A binder for this site on a bacterial CopZ zinc binding domain-containing protein has to satisfy two kinds of chemistry at once. Aromatic and aliphatic side chains offer surfaces to cover, but they lie among amides, hydroxyls and backbone groups that need hydrogen-bond partners once water is displaced. All structures and effects on binding described here come from computation, and none has been measured.

The target sequence is: MKTFKNCTCCKSPWLTREDFLNDTSVELIGYQVNFSYLELGYFLFNHLDCESTIAIPADRFRDFYEGPVFSQRLTGTEFCQGLCKDFNQLDPCDRKCECAYVREIMQVIRTWPKSMQRLAQAAQG

The starting design, a helical minibinder of 92 residues, is: NYLDKVLFGLIIFALQNKKFKKIVKYLQNLQYAFYRGEKTIEQIEQEILKIVKNKKGFSDEEIEEIAQQIQERYGDDEDDDQAFQFLEKFIQ

The binder meets the target's strands and loops mainly through its first two helices, with help from the fourth. The starting sequence is the initial working design, and each new design is built from, and compared with, the working design of the moment.

The first design is Leu15Phe/Arg73Gln. Binder Leu15, in the first helix, rests against target Gln32, Leu44 and Phe87. Arg73, in the fourth, lies along target Leu40, Tyr42 and Pro57 and forms a salt bridge with Asp59. Predicted binding is about the same, so neither mutation is kept. The larger Phe15 also reaches target Thr53, while Gln73 gives up the salt bridge and touches only Tyr42. A gain and a loss may be cancelling.

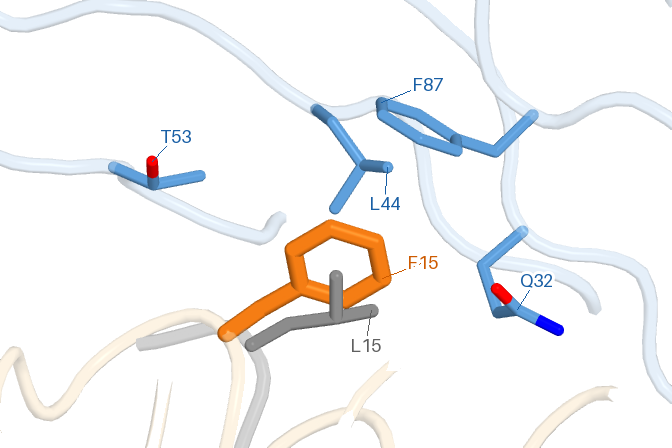
Leu15Phe beside target Gln32, Leu44, Thr53 and Phe87, with the old side chain gray, the new one orange and target residues blue. In every panel, a dashed line is a polar contact in that particular model; the description keeps to bonds found in a majority of the models.

Phe34Leu/Leu49Tyr alters positions in the binder's second and third helices that make no lasting contact with the target. The modelled interface holds level, and the pair is dropped. Neither replacement reaches the target either, which probably explains the indifference.

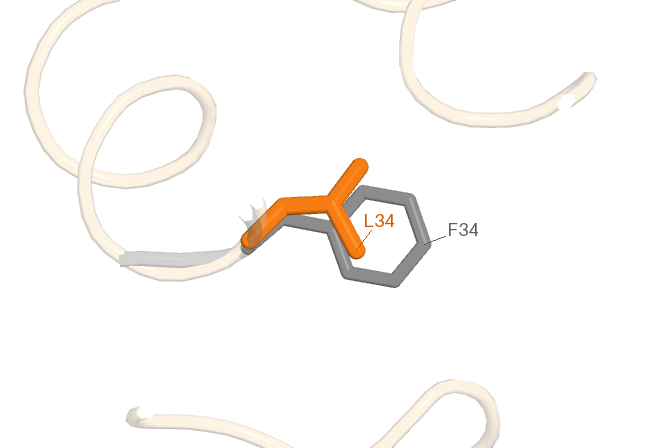
Phe34Leu, with no target residue near enough to be drawn.

Gln16Glu puts a charge on a first-helix residue that leans on target Ala55 and hydrogen-bonds to its backbone. The prediction hardly moves, and the working design stays. Glu16 retains both interactions, adds a salt bridge to target Lys5 and engages Thr8. Meanwhile, binder Lys18 loses its bond to the backbone of target Glu51. An attractive new ion pair need not bring a net gain, perhaps because both charges must shed water to form it.

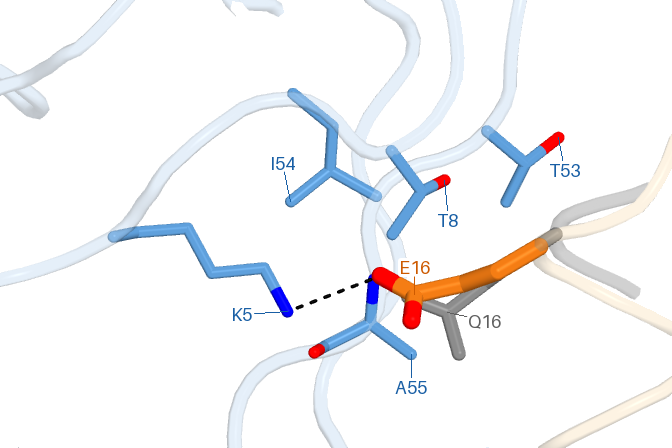
Gln16Glu with target Lys5, Thr8, Thr53, Ile54 and Ala55.

Phe8Ser/Tyr35Leu replaces two aromatic residues. Binder Phe8, in the first helix, covers target Val33, Asn34 and Tyr42. Tyr35, in the second, contacts target Phe35 and Thr75 and hydrogen-bonds to Arg73 and the Thr75 backbone. The modelled interface deteriorates sharply, and the design is discarded. Ser8 only grazes target Asn34, and Leu35 keeps Phe35 but has no hydroxyl for hydrogen bonding. Lost buried surface and lost polar bonds are both plausible causes, and this design cannot separate them.

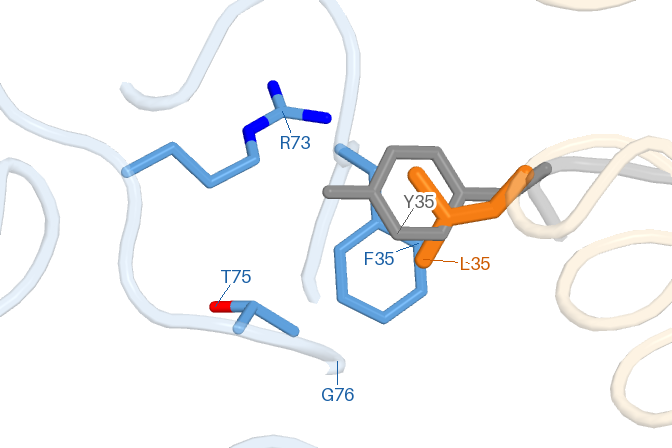
Tyr35Leu with target Phe35, Arg73, Thr75 and Gly76.

In Lys18Glu/Gln28Tyr, both mutations fall in the second helix. Binder Lys18 donates a hydrogen bond to the backbone of target Glu51, while Gln28 bonds to target Gln32 and touches Phe87. This design comes out far behind in the prediction and is set aside. Glu18 finds no stable partner, as might be expected of an acid facing carbonyl oxygens and a glutamate. Tyr28 loses the Gln32 hydrogen bond but contacts target Gln32, Phe35 and Lys85 and bonds to the backbone of Cys84 and Lys85. Either mutation, or both, could be responsible.

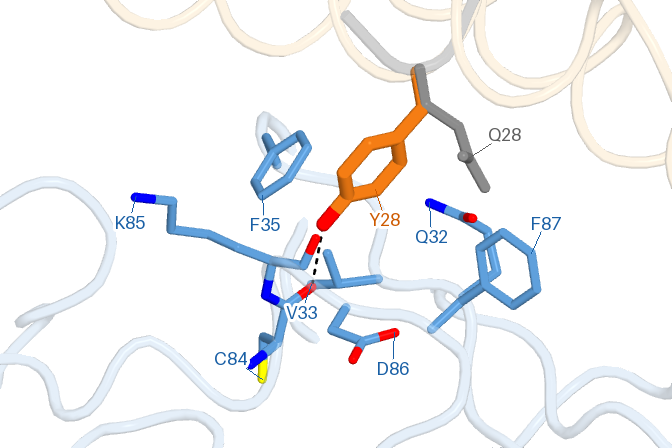
Gln28Tyr with target residues including Gln32, Phe35, Cys84 and Lys85.

Arg73Gln/Glu88Gln again swaps the binder arginine that pairs with target Asp59, this time alongside a fifth-helix glutamate that has no target partner. Binding is predicted to be essentially unchanged, and the pair is not retained. Gln73 now hydrogen-bonds to the backbone of target Leu40, and Gln88 stays out of contact. The salt bridge therefore appears dispensable.

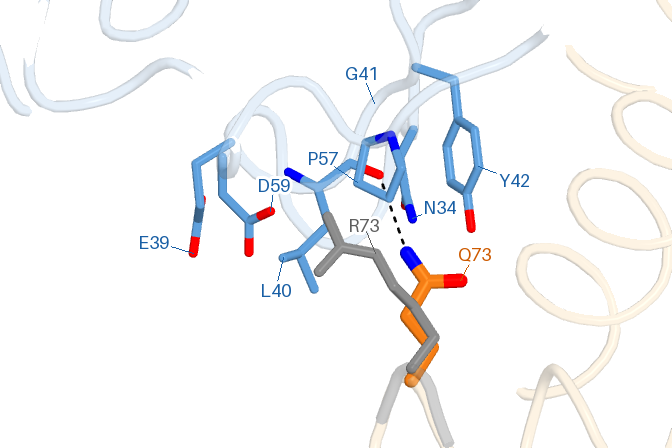
Arg73Gln with target residues including Leu40, Tyr42, Pro57 and Asp59.

Leu15Phe/Gln16Glu/Arg73Gln/Ile91Lys combines three earlier mutations with one near the binder's C-terminus. Leu15 sits by target Leu44 and Phe87, Gln16 by Ala55 and Arg73 by Asp59, while Ile91 has no regular contact. The combination is predicted to strengthen binding and becomes the working design. Phe15 extends to target Thr53, Glu16 pairs with Lys5, and Gln73 bonds to the Leu40 backbone. Binder Lys21 also picks up a hydrogen bond to Thr53, while Lys91 remains off the interface. Small benefits may be adding up, but no one mutation can be credited.

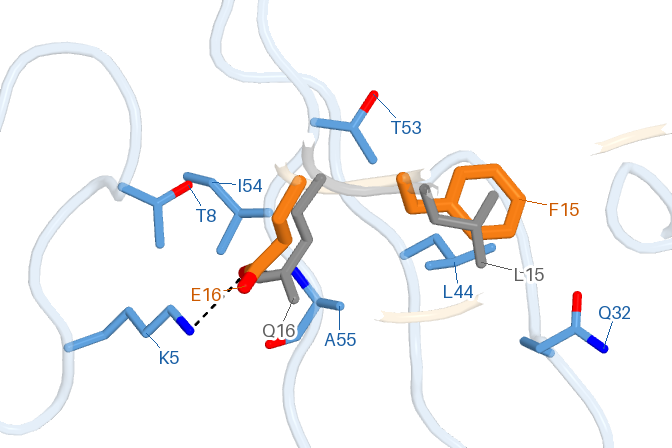
Gln16Glu and Leu15Phe with target residues including Lys5, Thr8, Leu44, Thr53 and Ala55.

Arg36Lys changes a second-helix residue that hydrogen-bonds to the backbone of target Gly76. The prediction shows no real difference, so arginine stays. Lysine makes the same bond, suggesting that either long, basic donor can serve here.

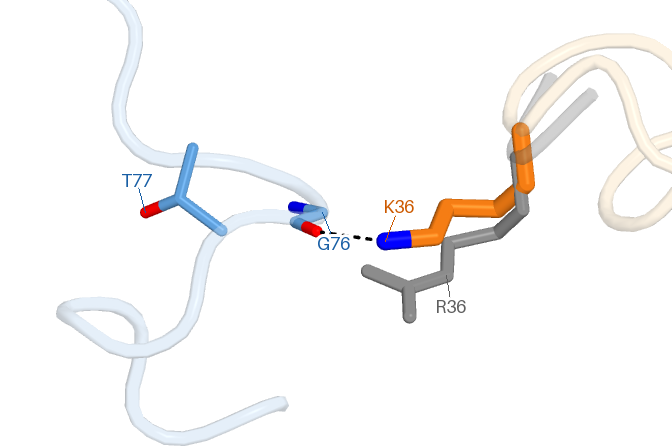
Arg36Lys with target Gly76 and Thr77.

Gln31His is also in the second helix. In the working design, binder Gln31 lies against target Phe35 and hydrogen-bonds to Gln32 and the Val33 backbone. The modelled interface improves, and His31 is carried forward. The histidine stays on target Phe35 and trades the earlier bonds for one to that residue's backbone. A flat, compact ring that is also polar may suit this loop better than a flexible amide does.

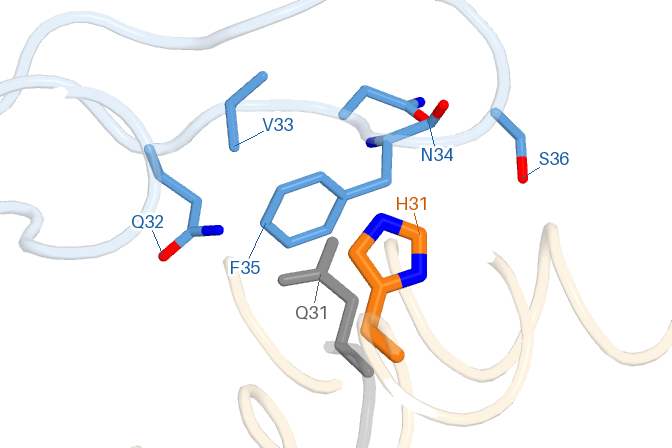
Gln31His with the target stretch from Gln32 to Ser36.

Lys18Leu removes the charge from a binder residue that now bonds to the backbone of target Cys50 and rests on Ser52. This mutation is predicted to weaken binding and is rejected. Leu18 merely brushes target Cys9, Glu51 and Ser52. Like the glutamate tried earlier, it cannot donate a side-chain hydrogen bond, so the position seems to favor a donor that can reach the target's backbone.

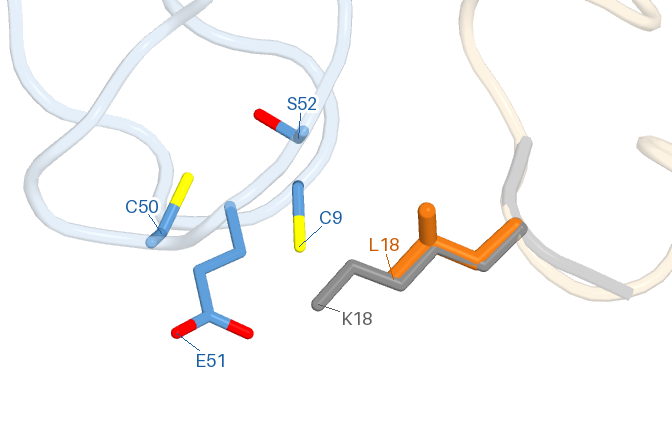
Lys18Leu with target Cys9, Cys50, Glu51 and Ser52.

Asp4Leu, near the beginning of the first helix, replaces a residue that hydrogen-bonds to target Ser36. The design falls behind in the prediction, and Asp4 remains. Leucine makes only glancing contact with the serine, so it probably forfeits a polar interaction without burying enough surface to compensate.

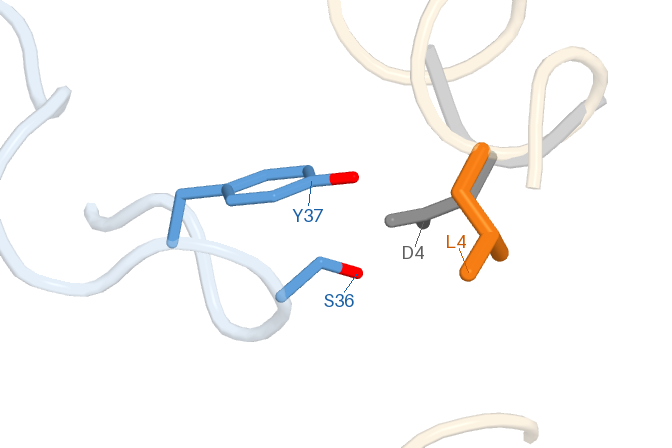
Asp4Leu with target Ser36 and Tyr37.

Glu16Ala/Lys18Asn/Glu61Pro/Tyr74Phe alters four positions. Binder Glu16 engages target Lys5, Thr8 and Ala55, and Lys18 holds the Cys50 backbone. In the fourth helix, Glu61 has no target partner, while Tyr74 bonds to target Asn34 and contacts Tyr37 and Leu40. Predicted binding weakens greatly, and none of the four is kept. Ala16 scarcely meets the target, the shorter Asn18 loses contact, and Phe74 retains only Leu40. Proline may also disturb its helix. The loss of several polar links is a likely cause, though the blame cannot be divided.

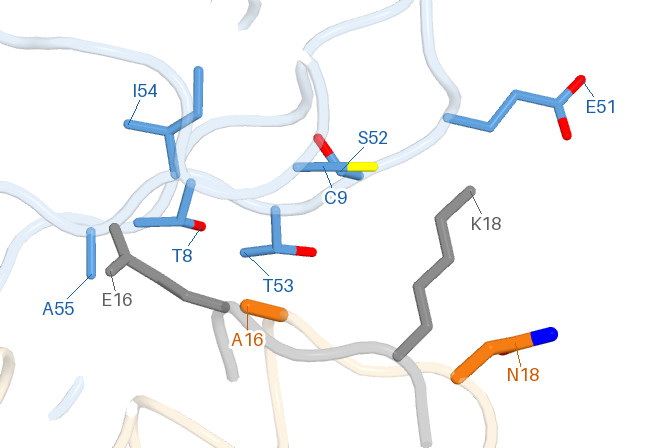
Glu16Ala and Lys18Asn with target residues including Thr8, Glu51, Ser52, Thr53 and Ala55.

Asp4Asn/Asn17His changes the binder aspartate bonded to target Ser36 and a residue in the loop after the first helix that just skims target Thr8. The pair comes out ahead in the prediction and joins the working design. Asn4 hydrogen-bonds to both target Asn34 and Ser36, plausibly because an amide can donate as well as accept, and His17 settles against Thr8. Either could account for the gain. Binder His31 now rests on target Asn34 and Phe35 without its backbone bond, so that bond seems inessential.

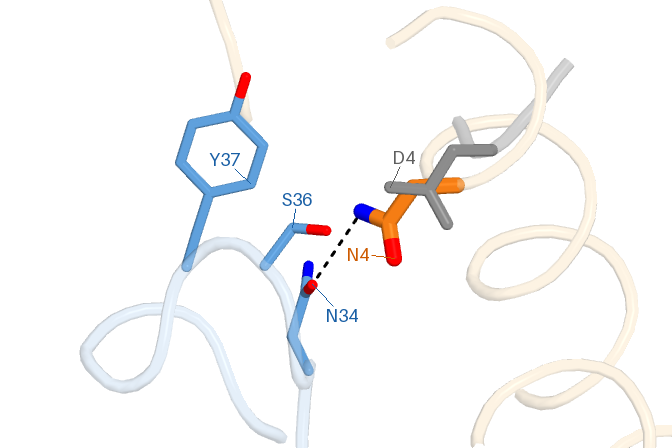
Asp4Asn with target Asn34, Ser36 and Tyr37.

Phe8Met/Phe20Ser substitutes two phenylalanines. Binder Phe8 now spans target Gln32, Val33, Asn34, Gly41 and Tyr42, whereas Phe20, in the second helix, makes no sustained target contact. The modelled interface deteriorates, and the working design stands. Met8 keeps all those neighbors except Gly41, and Ser20 stays off the target. Elsewhere, binder Lys21 loses its bond to target Thr53. A small polar residue at position 20 might loosen the binder's own packing, although these contacts do not settle the matter.

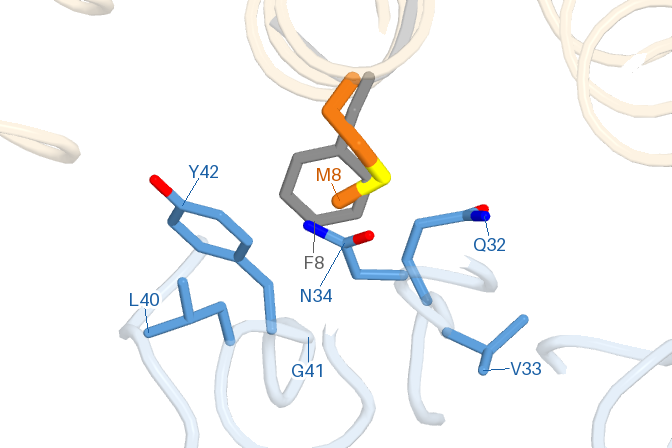
Phe8Met with target Gln32, Val33, Asn34, Leu40, Gly41 and Tyr42.

His31Arg exchanges the binder ring lying on target Asn34 and Phe35 for a long cationic chain. It is predicted to weaken binding severely, so histidine is retained. Arg31 still touches target Phe35 and bonds to the Val33 backbone, but binder Asn4 loses its bond to Asn34 and Phe15 loses contact with Gln32. Glutamine made the same Val33 bond and also trailed histidine. Arginine's extra length and charge may additionally unsettle the first helix's fit.

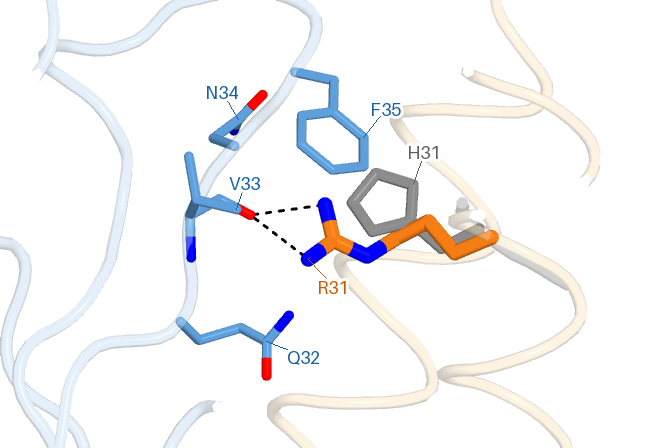
His31Arg with target Gln32, Val33, Asn34 and Phe35.

Lys25Arg involves a second-helix residue with no consistent target contact. The modelled interface is much as before, and lysine stays. Arg25 only brushes target Phe87, apparently too lightly to matter.

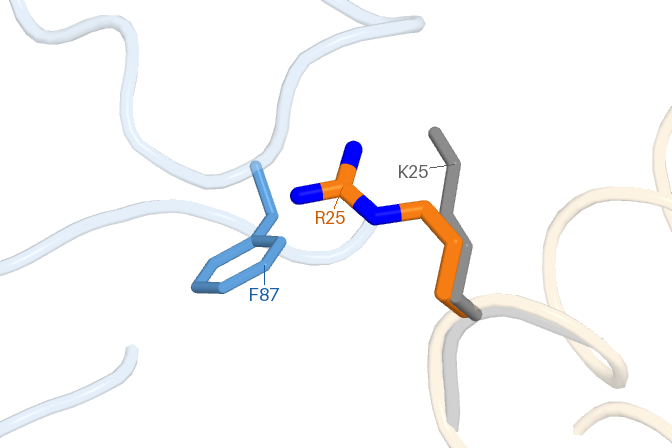
Lys25Arg with target Phe87.

Phe8Met alone changes the binder ring that lies between target Val33, Asn34 and Tyr42. It draws level in the prediction and is not adopted. Methionine again covers the same patch apart from Gly41, so nonpolar bulk seems to matter more than aromaticity. This also points to Phe20Ser, alone or in combination, as the source of the earlier pair's decline.

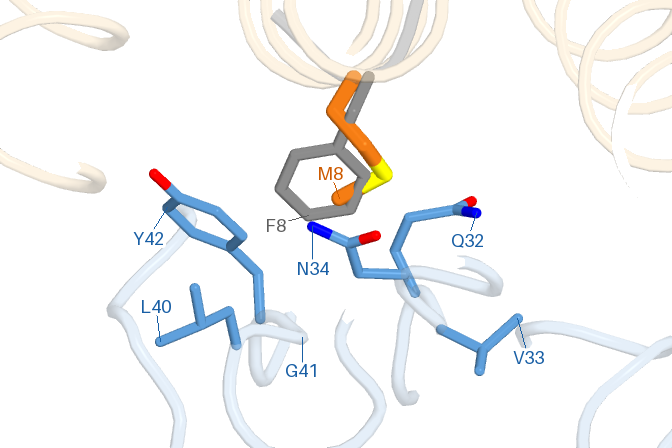
Phe8Met, made on its own, with target residues including Gln32, Val33, Asn34 and Tyr42.

The best design overall carries Asp4Asn/Leu15Phe/Gln16Glu/Asn17His/Gln31His/Arg73Gln/Ile91Lys. It comes out far ahead of the start in the prediction, and its interface is modelled with confidence.

Its sequence is: NYLNKVLFGLIIFAFEHKKFKKIVKYLQNLHYAFYRGEKTIEQIEQEILKIVKNKKGFSDEEIEEIAQQIQEQYGDDEDDDQAFQFLEKFKQ

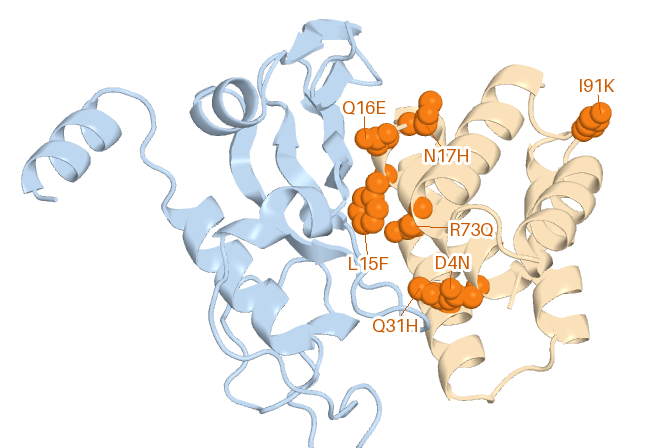
The final complex, with the target pale blue, the binder pale orange and the side chains that differ from the start as orange spheres.

For this target, the predictions favor a nonpolar first-helix face, with binder Phe8, Ile11, Ile12 and Phe15 covering the surface around target Gln32, Tyr42 and Leu44. Methionine also serves at position 8. The clearest single preference is for histidine at binder position 31, against target Asn34 and Phe35.

Around this center, the favored residues are polar: asparagine at binder position 4 for target Asn34 and Ser36, glutamate at 16 for Lys5 and Thr8, histidine at 17 beside Thr8, and lysine at 18 for the backbone near Cys50. Binder Tyr35 and Tyr74 supply both packing and hydrogen bonds. Support for positions 15, 16, 17, 35 and 74, and for asparagine at 4, rests on combined mutations. Position 36 accepts arginine or lysine, and position 73 does not need its salt bridge.

The predictions argue against leucine at binder positions 4 or 18 and against arginine at 31. They also counsel caution in stripping several aromatic or polar contacts at once, and in shrinking a residue such as Phe20 simply because it does not touch the target.